# Fitting a nanobody to an Azonexaceae lysozyme

This site on a lysozyme from Azonexaceae poses a mixed chemical problem. Charged side chains, aromatic rings and exposed backbone lie close together, and a binder must cover the nonpolar surfaces without leaving polar groups buried and unpaired. The binder here is a 124-residue nanobody. All structures, and the effect of every sequence change, are inferred by computation rather than measured.

Target sequence: MMIDSGGAAFLAAAIIRKHEGLRLAPYFCPAGKLTVGYGHVILPHEVDLRAGVTAEEAEALMLRDLAWALYAARDVGRVLAGGQAAALASLVFNIGPEAWRGSTIRRMVMAGDMAGAAAQFSRWNKAGGKVLPGLVARRADERHYFEGDLWIG

Starting nanobody: QVQLVESGGGLVQAGGSLTLSCVASGRTIRDYDMGWFRQAPGKEREFVAAIQAGGDDTNYADSVKGRFTISRDDAKNTVYLQMNSLKPEETAVYYCAADKPTPFSGSGRTYQYWGQGTQVTVSS

Backbone model:
Amino acid sequence: MMIDSGGAAFLAAAIIRKHEGLRLAPYFCPAGKLTVGYGHVILPHEVDLRAGVTAEEAEALMLRDLAWALYAARDVGRVLAGGQAAALASLVFNIGPEAWRGSTIRRMVMAGDMAGAAAQFSRWNKAGGKVLPGLVARRADERHYFEGDLWIG
Amino acid sequence: QVQLVESGGGLVQAGGSLTLSCVASGRTIRDYDMGWFRQAPGKEREFVAAIQAGGDDTNYADSVKGRFTISRDDAKNTVYLQMNSLKPEETAVYYCAADKPTPFSGSGRTYQYWGQGTQVTVSS
């Protein structure tokens, strides 16, 4: 029995909160982009976010961004199990939809090669040209949920 | 599709200056975050400077702050890196990069489009 769409969003949000962390004041990410909340990159028109956000605003931004990430993650031409959808949504939230669309992991999911796709998570462990331990840990968590061990075990 | 071509690299004495240029084609850079990265032999590519889409918001690596200046000329579809007071450890291939702004974190990926790079060599 696989987790449905609502359970996938709930699980993805939990992964994101754990691994993105919460910053109320703006900061520059390793790629040089101005960021706030749960890893929300401040867009040119979002001028008011440069003053920072409350925890409630950070949550709202995260859920809005997650809706887009989940939509992109599901654009694979097959139905995903809830853990698969959650893991991929968390990955897309972290790397962005453009990197996802061009990725080997997406191609493997589209082809039904779920074991191959699971192995591809560890390739996304760099920011600003450096391997980051936080990304290594995050990819391992995402792979774990993708393989479904949590809800089965 | 965005194509990026860097130029302006070369050999310079320590303490000297260079200006790098990156000319974009395929799309206007007006709507793109633009950045400069560098990679020394045997090392990981590292962030140098960025300028946000649609404005003058800039960010620099701590090691270059105060010495390097990124700027953009959207009419010429070009981004620049002015490098002053160069140090031998700044010898590297310098890459121009472009990325369309999205709200998603860049933690797992930096920029979507990359140039082929231009060599900067700083002699002591």
């Amino acid at each position: 029995m696989m987790i449905d769409s609502g359970g996938a969003a709930f699980l993805a949000a939990a992964i994101i909160r754990k691994h993105e962390g919460l910053r109320l004041a703006p900061y520059f990410c390793p790629a040089g982009k101005l960021t706030v909340g749960y890893g929300h990159v401040i867009l040119p028109h979002e001028v008011d976010l440069r003053a920072g956000v409350t925890a409630e605003e950070a949550e709202a931004l995260m859920l809005r961004d997650l809706a887009w990430a989940l939509y992109a993650a599901r654009d694979v031409g097959r139905v995903l199990a809830g853990g698969q959808a959650a893991a991929l949504a968390s990955l897309v939230f972290n790397i962005g939809p453009e990197a996802w669309r061009g990725s080997t992991i997406r191609r493997m999911v589209m082809a039904g090669d779920m074991a191959g796709a699971a192995a591809q998570f560890s390739r996304w462990n760099k920011a600003g040209g450096k391997v980051l331990p936080g990304l290594v840990a995050r990819r391992a968590d995402e792979r774990h949920y993708f393989e479904g061990d949590l809800w089965i075990g | 599709q965005v194509q990026l071509v860097e130029s302006g690299g070369g050999l310079v004495q320590a303490g000297g200056s260079l200006t790098l240029s990156c000319v974009a084609s395929g799309r206007t850079i007006r709507d793109y975050d633009m950045g400069w990265f560098r990679q020394a032999p045997g090392k990981e590519r590292e962030f140098v400077a960025a300028i946000q889409a649609g404005g003058d918001d800039t960010n620099y690596a701590d090691s270059v702050k105060g010495r390097f200046t990124i700027s953009r000329d959207d009419a010429k579809n070009t981004v620049y890196l002015q490098m002053n007071s160069l140090k031998p450890e700044e010898t590297a291939v310098y890459y121009c990069a472009a990325d369309k702004p999205t709200p998603f974190s860049g933690s797992g990926r930096t920029y979507q489009y990359w140039g082929q790079g231009t060599q900067v060599t700083v002699s002591s």

Numbering is sequential along each chain and follows no antibody scheme. Each design makes one or more swaps in the parent sequence, the best binder so far, and replaces it only if predicted to bind better.

## CDR2 and the surface around target Leu34

The first design swaps Asp57 to Glu, lengthening a side chain that forms a salt bridge with target Arg50. The predicted outcome for target engagement is essentially no change. Glu57 rests against target Leu34 instead, while binder Gln52 gains hydrogen bonds to target Arg50 and the Ile42 backbone, which may offset the lost bridge.

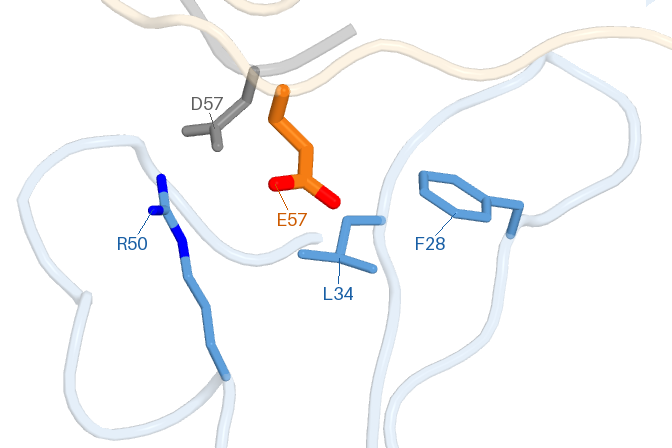
Asp57 to Glu, with the old side chain gray, the new one orange, and target Phe28, Leu34 and Arg50 blue. Here and below, any dashes link polar atoms that lie close in one sampled model; the text goes by what most predictions agree on, which may be fewer bonds.

Gln52 to Leu removes an amide that hydrogen-bonds to the backbone of target Gly32. Following this swap, the target is predicted to be bound better, and the design becomes the parent sequence. Leu52 only grazes target Gly32, Lys33 and Leu34. Elsewhere, binder Glu44 meets target Lys130, and binder Pro103 loosens from target Val41 and Asp65. These contacts do not clearly explain the gain.

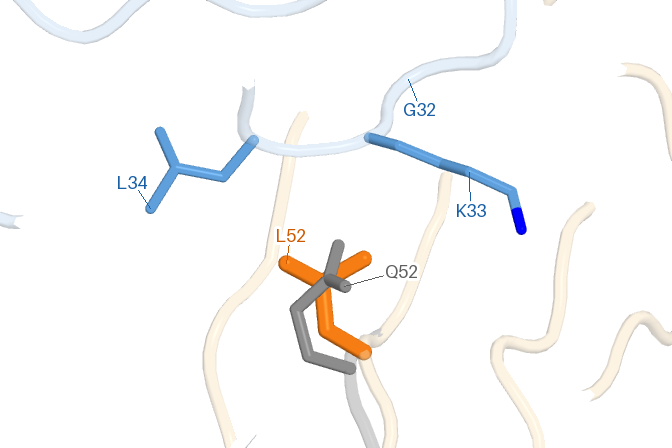
Gln52 to Leu beside target Gly32, Lys33 and Leu34.

## CDR3 and the surroundings of target Lys33

Arg109 to Asn changes a residue that shares a backbone hydrogen bond with target Asn94 and holds a positive charge near target Lys33. Once it is made, the binder is expected to grip about as tightly as the parent sequence. Asn109 brushes target Ala31. Any relief from repulsion may be cancelled by lost contacts, including those with target Pro97 and Lys130.

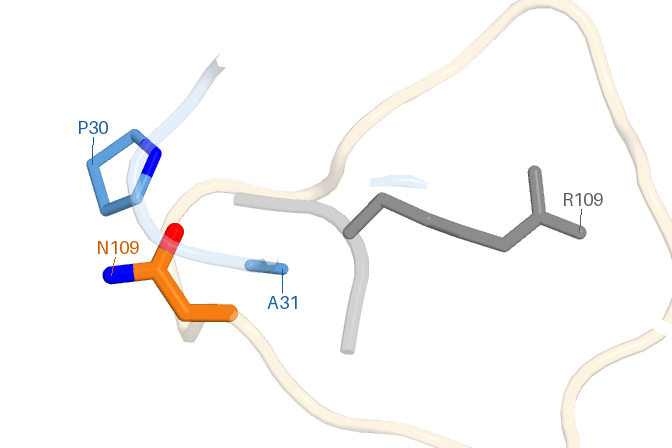
Arg109 to Asn near target Pro30 and Ala31, with the old binder overlaid on the new pose.

Pro103 to Glu replaces a ring in light contact with target His40, Leu43 and Asp65. This binder should, by prediction, bind about as avidly as the parent sequence. Glu103 makes similarly faint contact with target Leu43, His45 and Asp65, suggesting that little depends on this side chain.

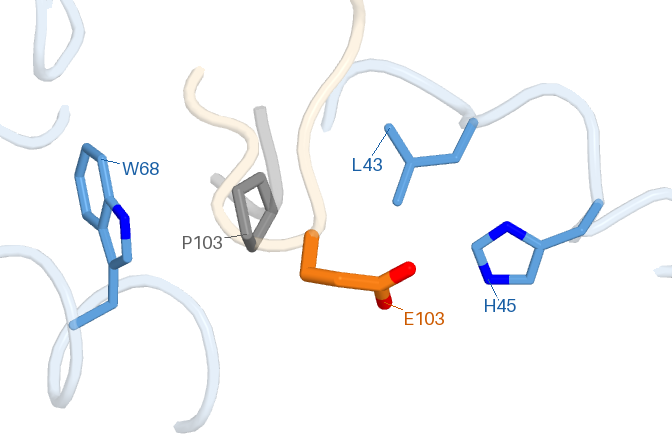
Pro103 to Glu with target Leu43, His45 and Trp68.

Tyr111 to Ile alters a residue that lies against target Ala31 and Lys33 and hydrogen-bonds to the Ala31 backbone. Predicted affinity stands far below that of the parent sequence. Ile111 finds no lasting contact, and binder Gly108 loses its backbone bond to target Asn94. The shorter, branched side chain probably cannot reach the surface that the ring covers.

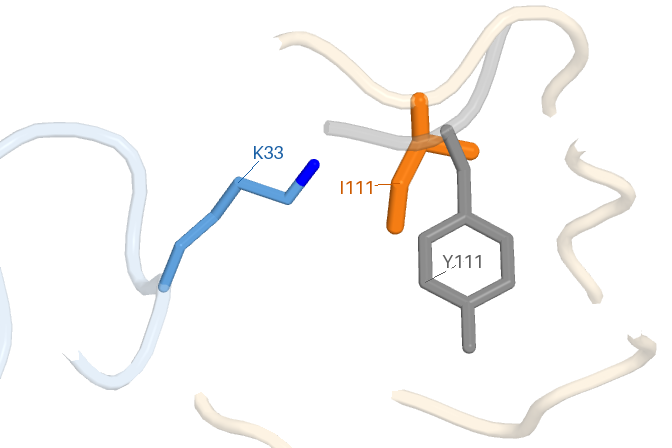
Tyr111 to Ile near target Lys33, with the old binder overlaid on the new pose.

Phe104 to Val shrinks a side chain nestled among target Asp65, Trp68, Ala69, Val92, Gly96 and Pro97. In the modelled complex, this variant binds about as favorably as the parent sequence. Val104 keeps most of those neighbors and touches target Phe93, so a smaller hydrophobic group apparently suffices.

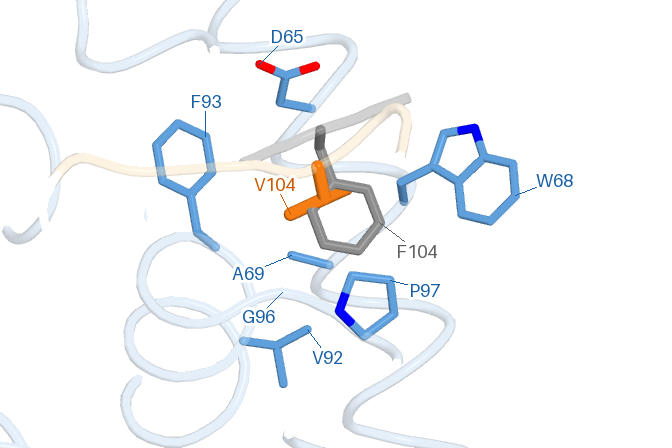
Phe104 to Val amid target Asp65, Trp68, Ala69, Phe93 and Pro97.

Asp33 to Lys, in CDR1, reverses a charge that pairs with target Lys33. The computed outcome is a large loss of engagement. The binder has no reliable placement, so new contacts cannot be read, but repulsion between the lysines is a plausible cause.

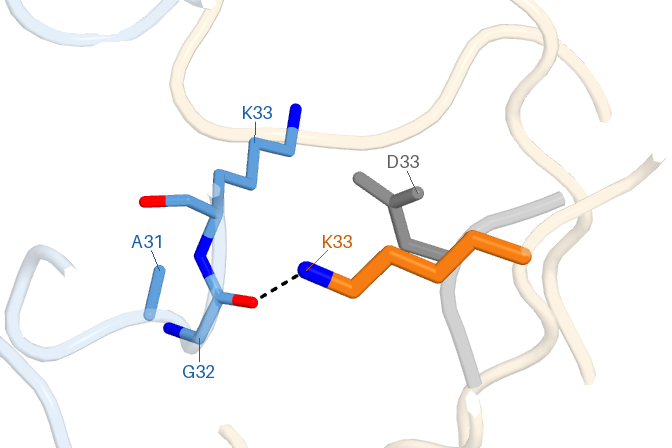
Binder Asp33 to Lys with target Ala31, Gly32 and Lys33.

## Along CDR2 and CDR3

The next design combines Gly54 to Lys, Gly108 to Asp, Tyr111 to Phe and Tyr113 to Arg. Beforehand, Gly54 skims target Pro44, Gly108 bonds to the backbone of target Asn94, Tyr111 holds target Ala31 and Lys33, and Tyr113 has no stable partner. Following these swaps, the target is predicted to be bound far worse than by the parent sequence.

Lys54 touches target Pro44, Asp108 trades its bond for contact with target Leu135, and Arg113 forms a salt bridge with target Glu98. Phe111 keeps the ring contacts but lacks the hydrogen bond. Lost hydrogen bonds may contribute, though no single swap can be blamed.

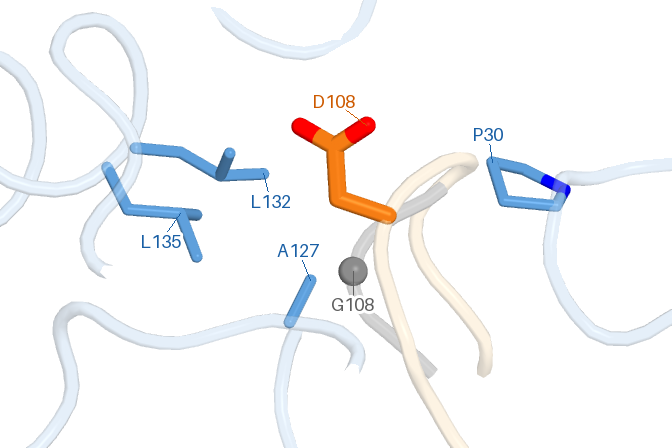
Gly108 to Asp with target Pro30, Ala127, Leu132 and Leu135, the old binder overlaid on the new pose.

Gly106 to Asn adds a side chain where the loop passes lightly over target Gly39, Phe93 and Asn94. Once it is made, the predicted grip is about as tight as that of the parent sequence. The binder shifts, and Asn106 hydrogen-bonds to the backbone of target Asn94 and Ile95. Binder Tyr111 meanwhile loses its bond to target Ala31, among other exchanges, so gains and losses seem to balance.

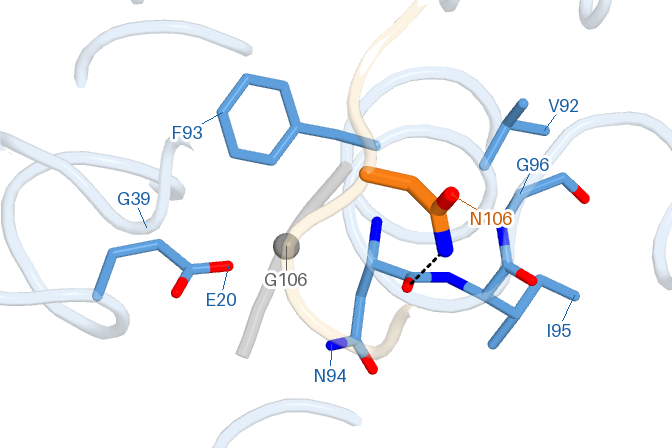
Gly106 to Asn among target Gly39, Phe93, Asn94, Ile95 and Gly96.

Leu52 to Glu places a charge where leucine grazes target Gly32, Lys33 and Leu34. This binder is expected to bind less avidly than the parent sequence. Glu52 forms a salt bridge with target Arg50, but the binder moves, and target Ala31 loses both its contact with binder Phe47 and its hydrogen bond from binder Tyr111. The new ion pair may draw the binder out of a better fit.

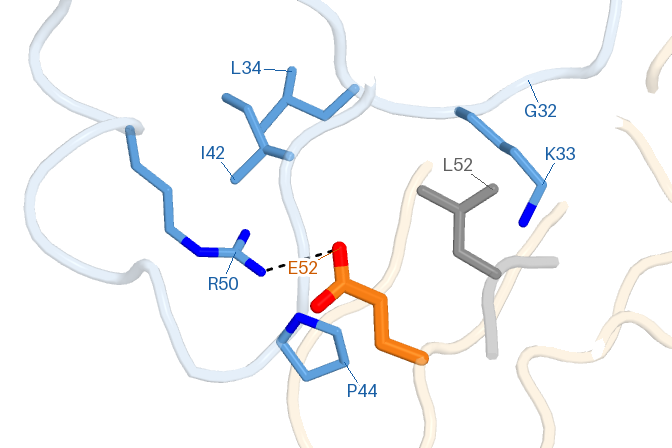
Leu52 to Glu with target Gly32, Lys33, Leu34 and Arg50.

Thr102 to Met lengthens a side chain that leans on target Pro97. Computed affinity stands roughly level with that of the parent sequence. Met102 touches the same proline, and its extra length apparently finds nothing more to hold.

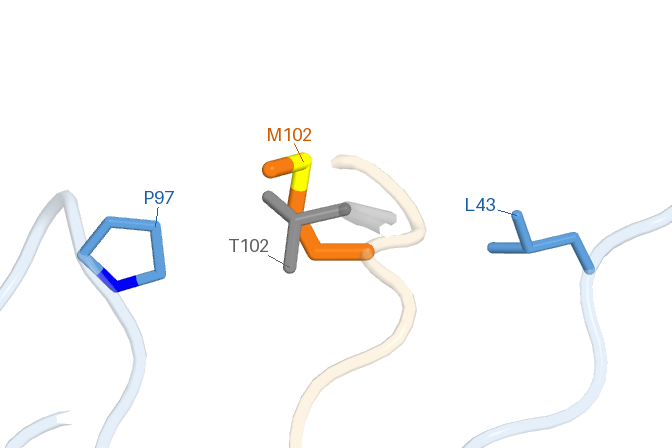
Thr102 to Met beside target Leu43 and Pro97.

Asp99 to Glu extends an acid that rests against target Lys33 and forms a salt bridge with it. In the modelled complex, this variant binds more favorably, and it becomes the parent sequence. Glu99 keeps the bridge, while binder Pro103 regains its backbone bond to target Val41 and its contact with target Asp65. Some other loop contacts lapse, but the longer reach may let CDR3 settle better while preserving the ion pair.

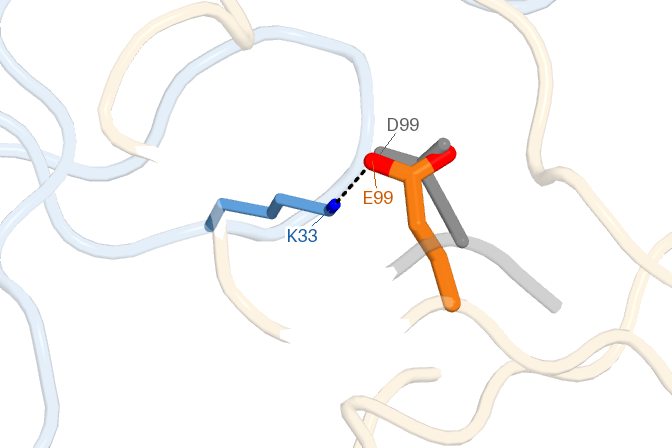
Asp99 to Glu with target Lys33.

Another design joins Asp31 to Asn, Gly54 to Ile, Ser107 to Gly and Thr110 to Pro. Of the old residues, only Ser107 has even light persistent contact, with neighbors including target Asn94, Ala127 and Leu135. The predicted outcome is a large improvement in engagement, and all four swaps enter the parent sequence.

Ile54 lies against target Pro44 and Arg50, Pro110 meets target Ala31, and Asn31 remains without a partner. Gly107 and binder Ser105 gain hydrogen bonds to the backbone of target Asn94. Added nonpolar contact and a loop reshaped by flexible glycine and rigid proline could both help, but their contributions cannot be separated.

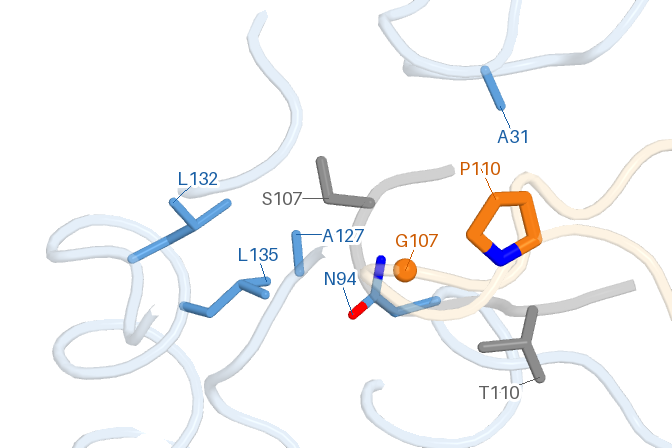
Ser107 to Gly and Thr110 to Pro with target Ala31, Asn94, Ala127, Leu132 and Leu135.

Asp33 to Ala, Leu52 to Arg, Thr102 to Ala and Phe104 to Tyr also come together. Binder Asp33 pairs with target Lys33, Leu52 now rests on target Lys33 and Leu34, Thr102 brushes target Lys33, Val41 and Leu43, and Phe104 sits by target Trp68 and Phe93. Following these swaps, the target is expected to be bound far worse than by the parent sequence. No dependable arrangement emerges. Removing an acid and adding a base near target Lys33 could be responsible, although the other swaps cannot be excluded.

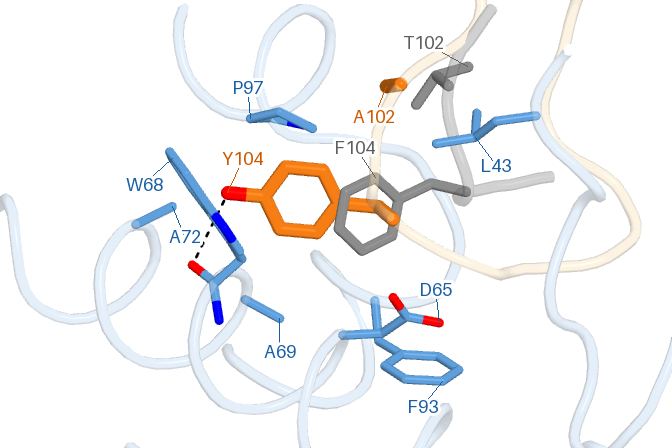
Phe104 to Tyr and Thr102 to Ala with target Leu43, Asp65, Trp68, Phe93 and Pro97.

Gly108 to Gln adds a side chain where the loop skims target Lys126, Ala127, Gly128 and Leu135. Once it is made, the binder is predicted to grip about as tightly as the parent sequence. Gln108 hydrogen-bonds to the backbone of target Arg123, Asn125 and Lys126, but binder Asp33 loses its salt bridge with target Lys33. One side of the interface may gain what the other gives up.

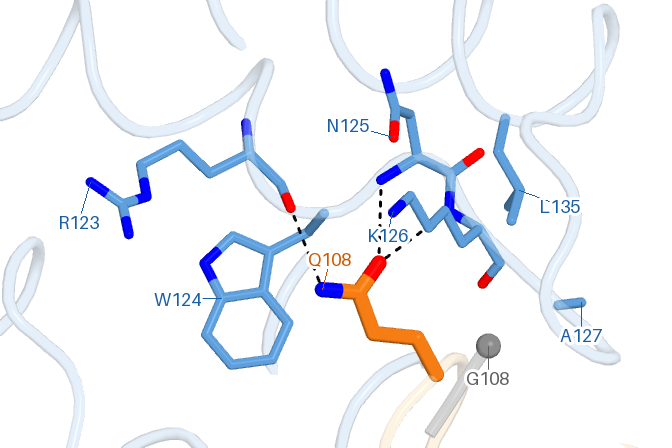
Gly108 to Gln alongside target Arg123, Trp124, Asn125 and Lys126.

Pro101 to Ile replaces a ring that sits against target Pro44. This binder is expected to bind far less avidly than the parent sequence. Its position on the target is too uncertain to assign contacts. Proline restricts the backbone, so it may hold CDR3 in a shape that isoleucine does not maintain.

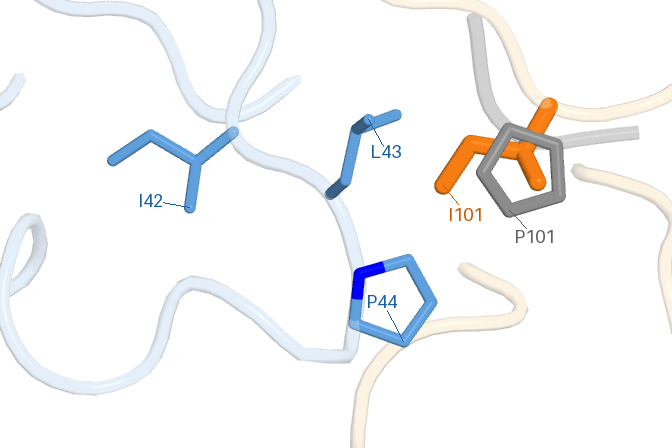
Pro101 to Ile with target Ile42, Leu43 and Pro44.

## The whole interface

The best design carries Asp31 to Asn, Gln52 to Leu, Gly54 to Ile, Asp99 to Glu, Ser107 to Gly and Thr110 to Pro. It is predicted to bind far better than the starting nanobody, with a confidently modelled interface.

Final nanobody: QVQLVESGGGLVQAGGSLTLSCVASGRTIRNYDMGWFRQAPGKEREFVAAILAIGDDTNYADSVKGRFTISRDDAKNTVYLQMNSLKPEETAVYYCAAEKPTPFSGGGRPYQYWGQGTQVTVSS

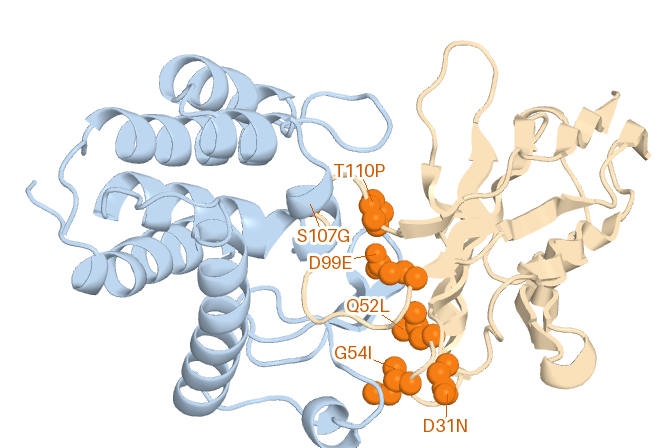
The final complex, with the target pale blue, the binder pale orange, and side chains that differ from the start as orange spheres.

The predictions favor a binder that surrounds target Lys33 with acids, Asp33 and Glu99, together with nonpolar Leu52 and the aromatic ring of Tyr111. They also favor binder Pro101 against target Pro44. Binder Ile54, Gly107 and Pro110 are supported only as a group with Asn31, a combination that adds nonpolar contact and backbone bonding to target Asn94. Binder position 104 accepts either phenylalanine or valine beside target Trp68, and positions 57, 102, 103, 106, 108 and 109 tolerate the single swaps tried without benefit.

The predictions disfavor a positive charge at binder position 33, an acid at 52, and isoleucine in place of Pro101 or Tyr111. New salt bridges and hydrogen bonds do not by themselves raise predicted affinity, so each is best weighed against the contacts it displaces.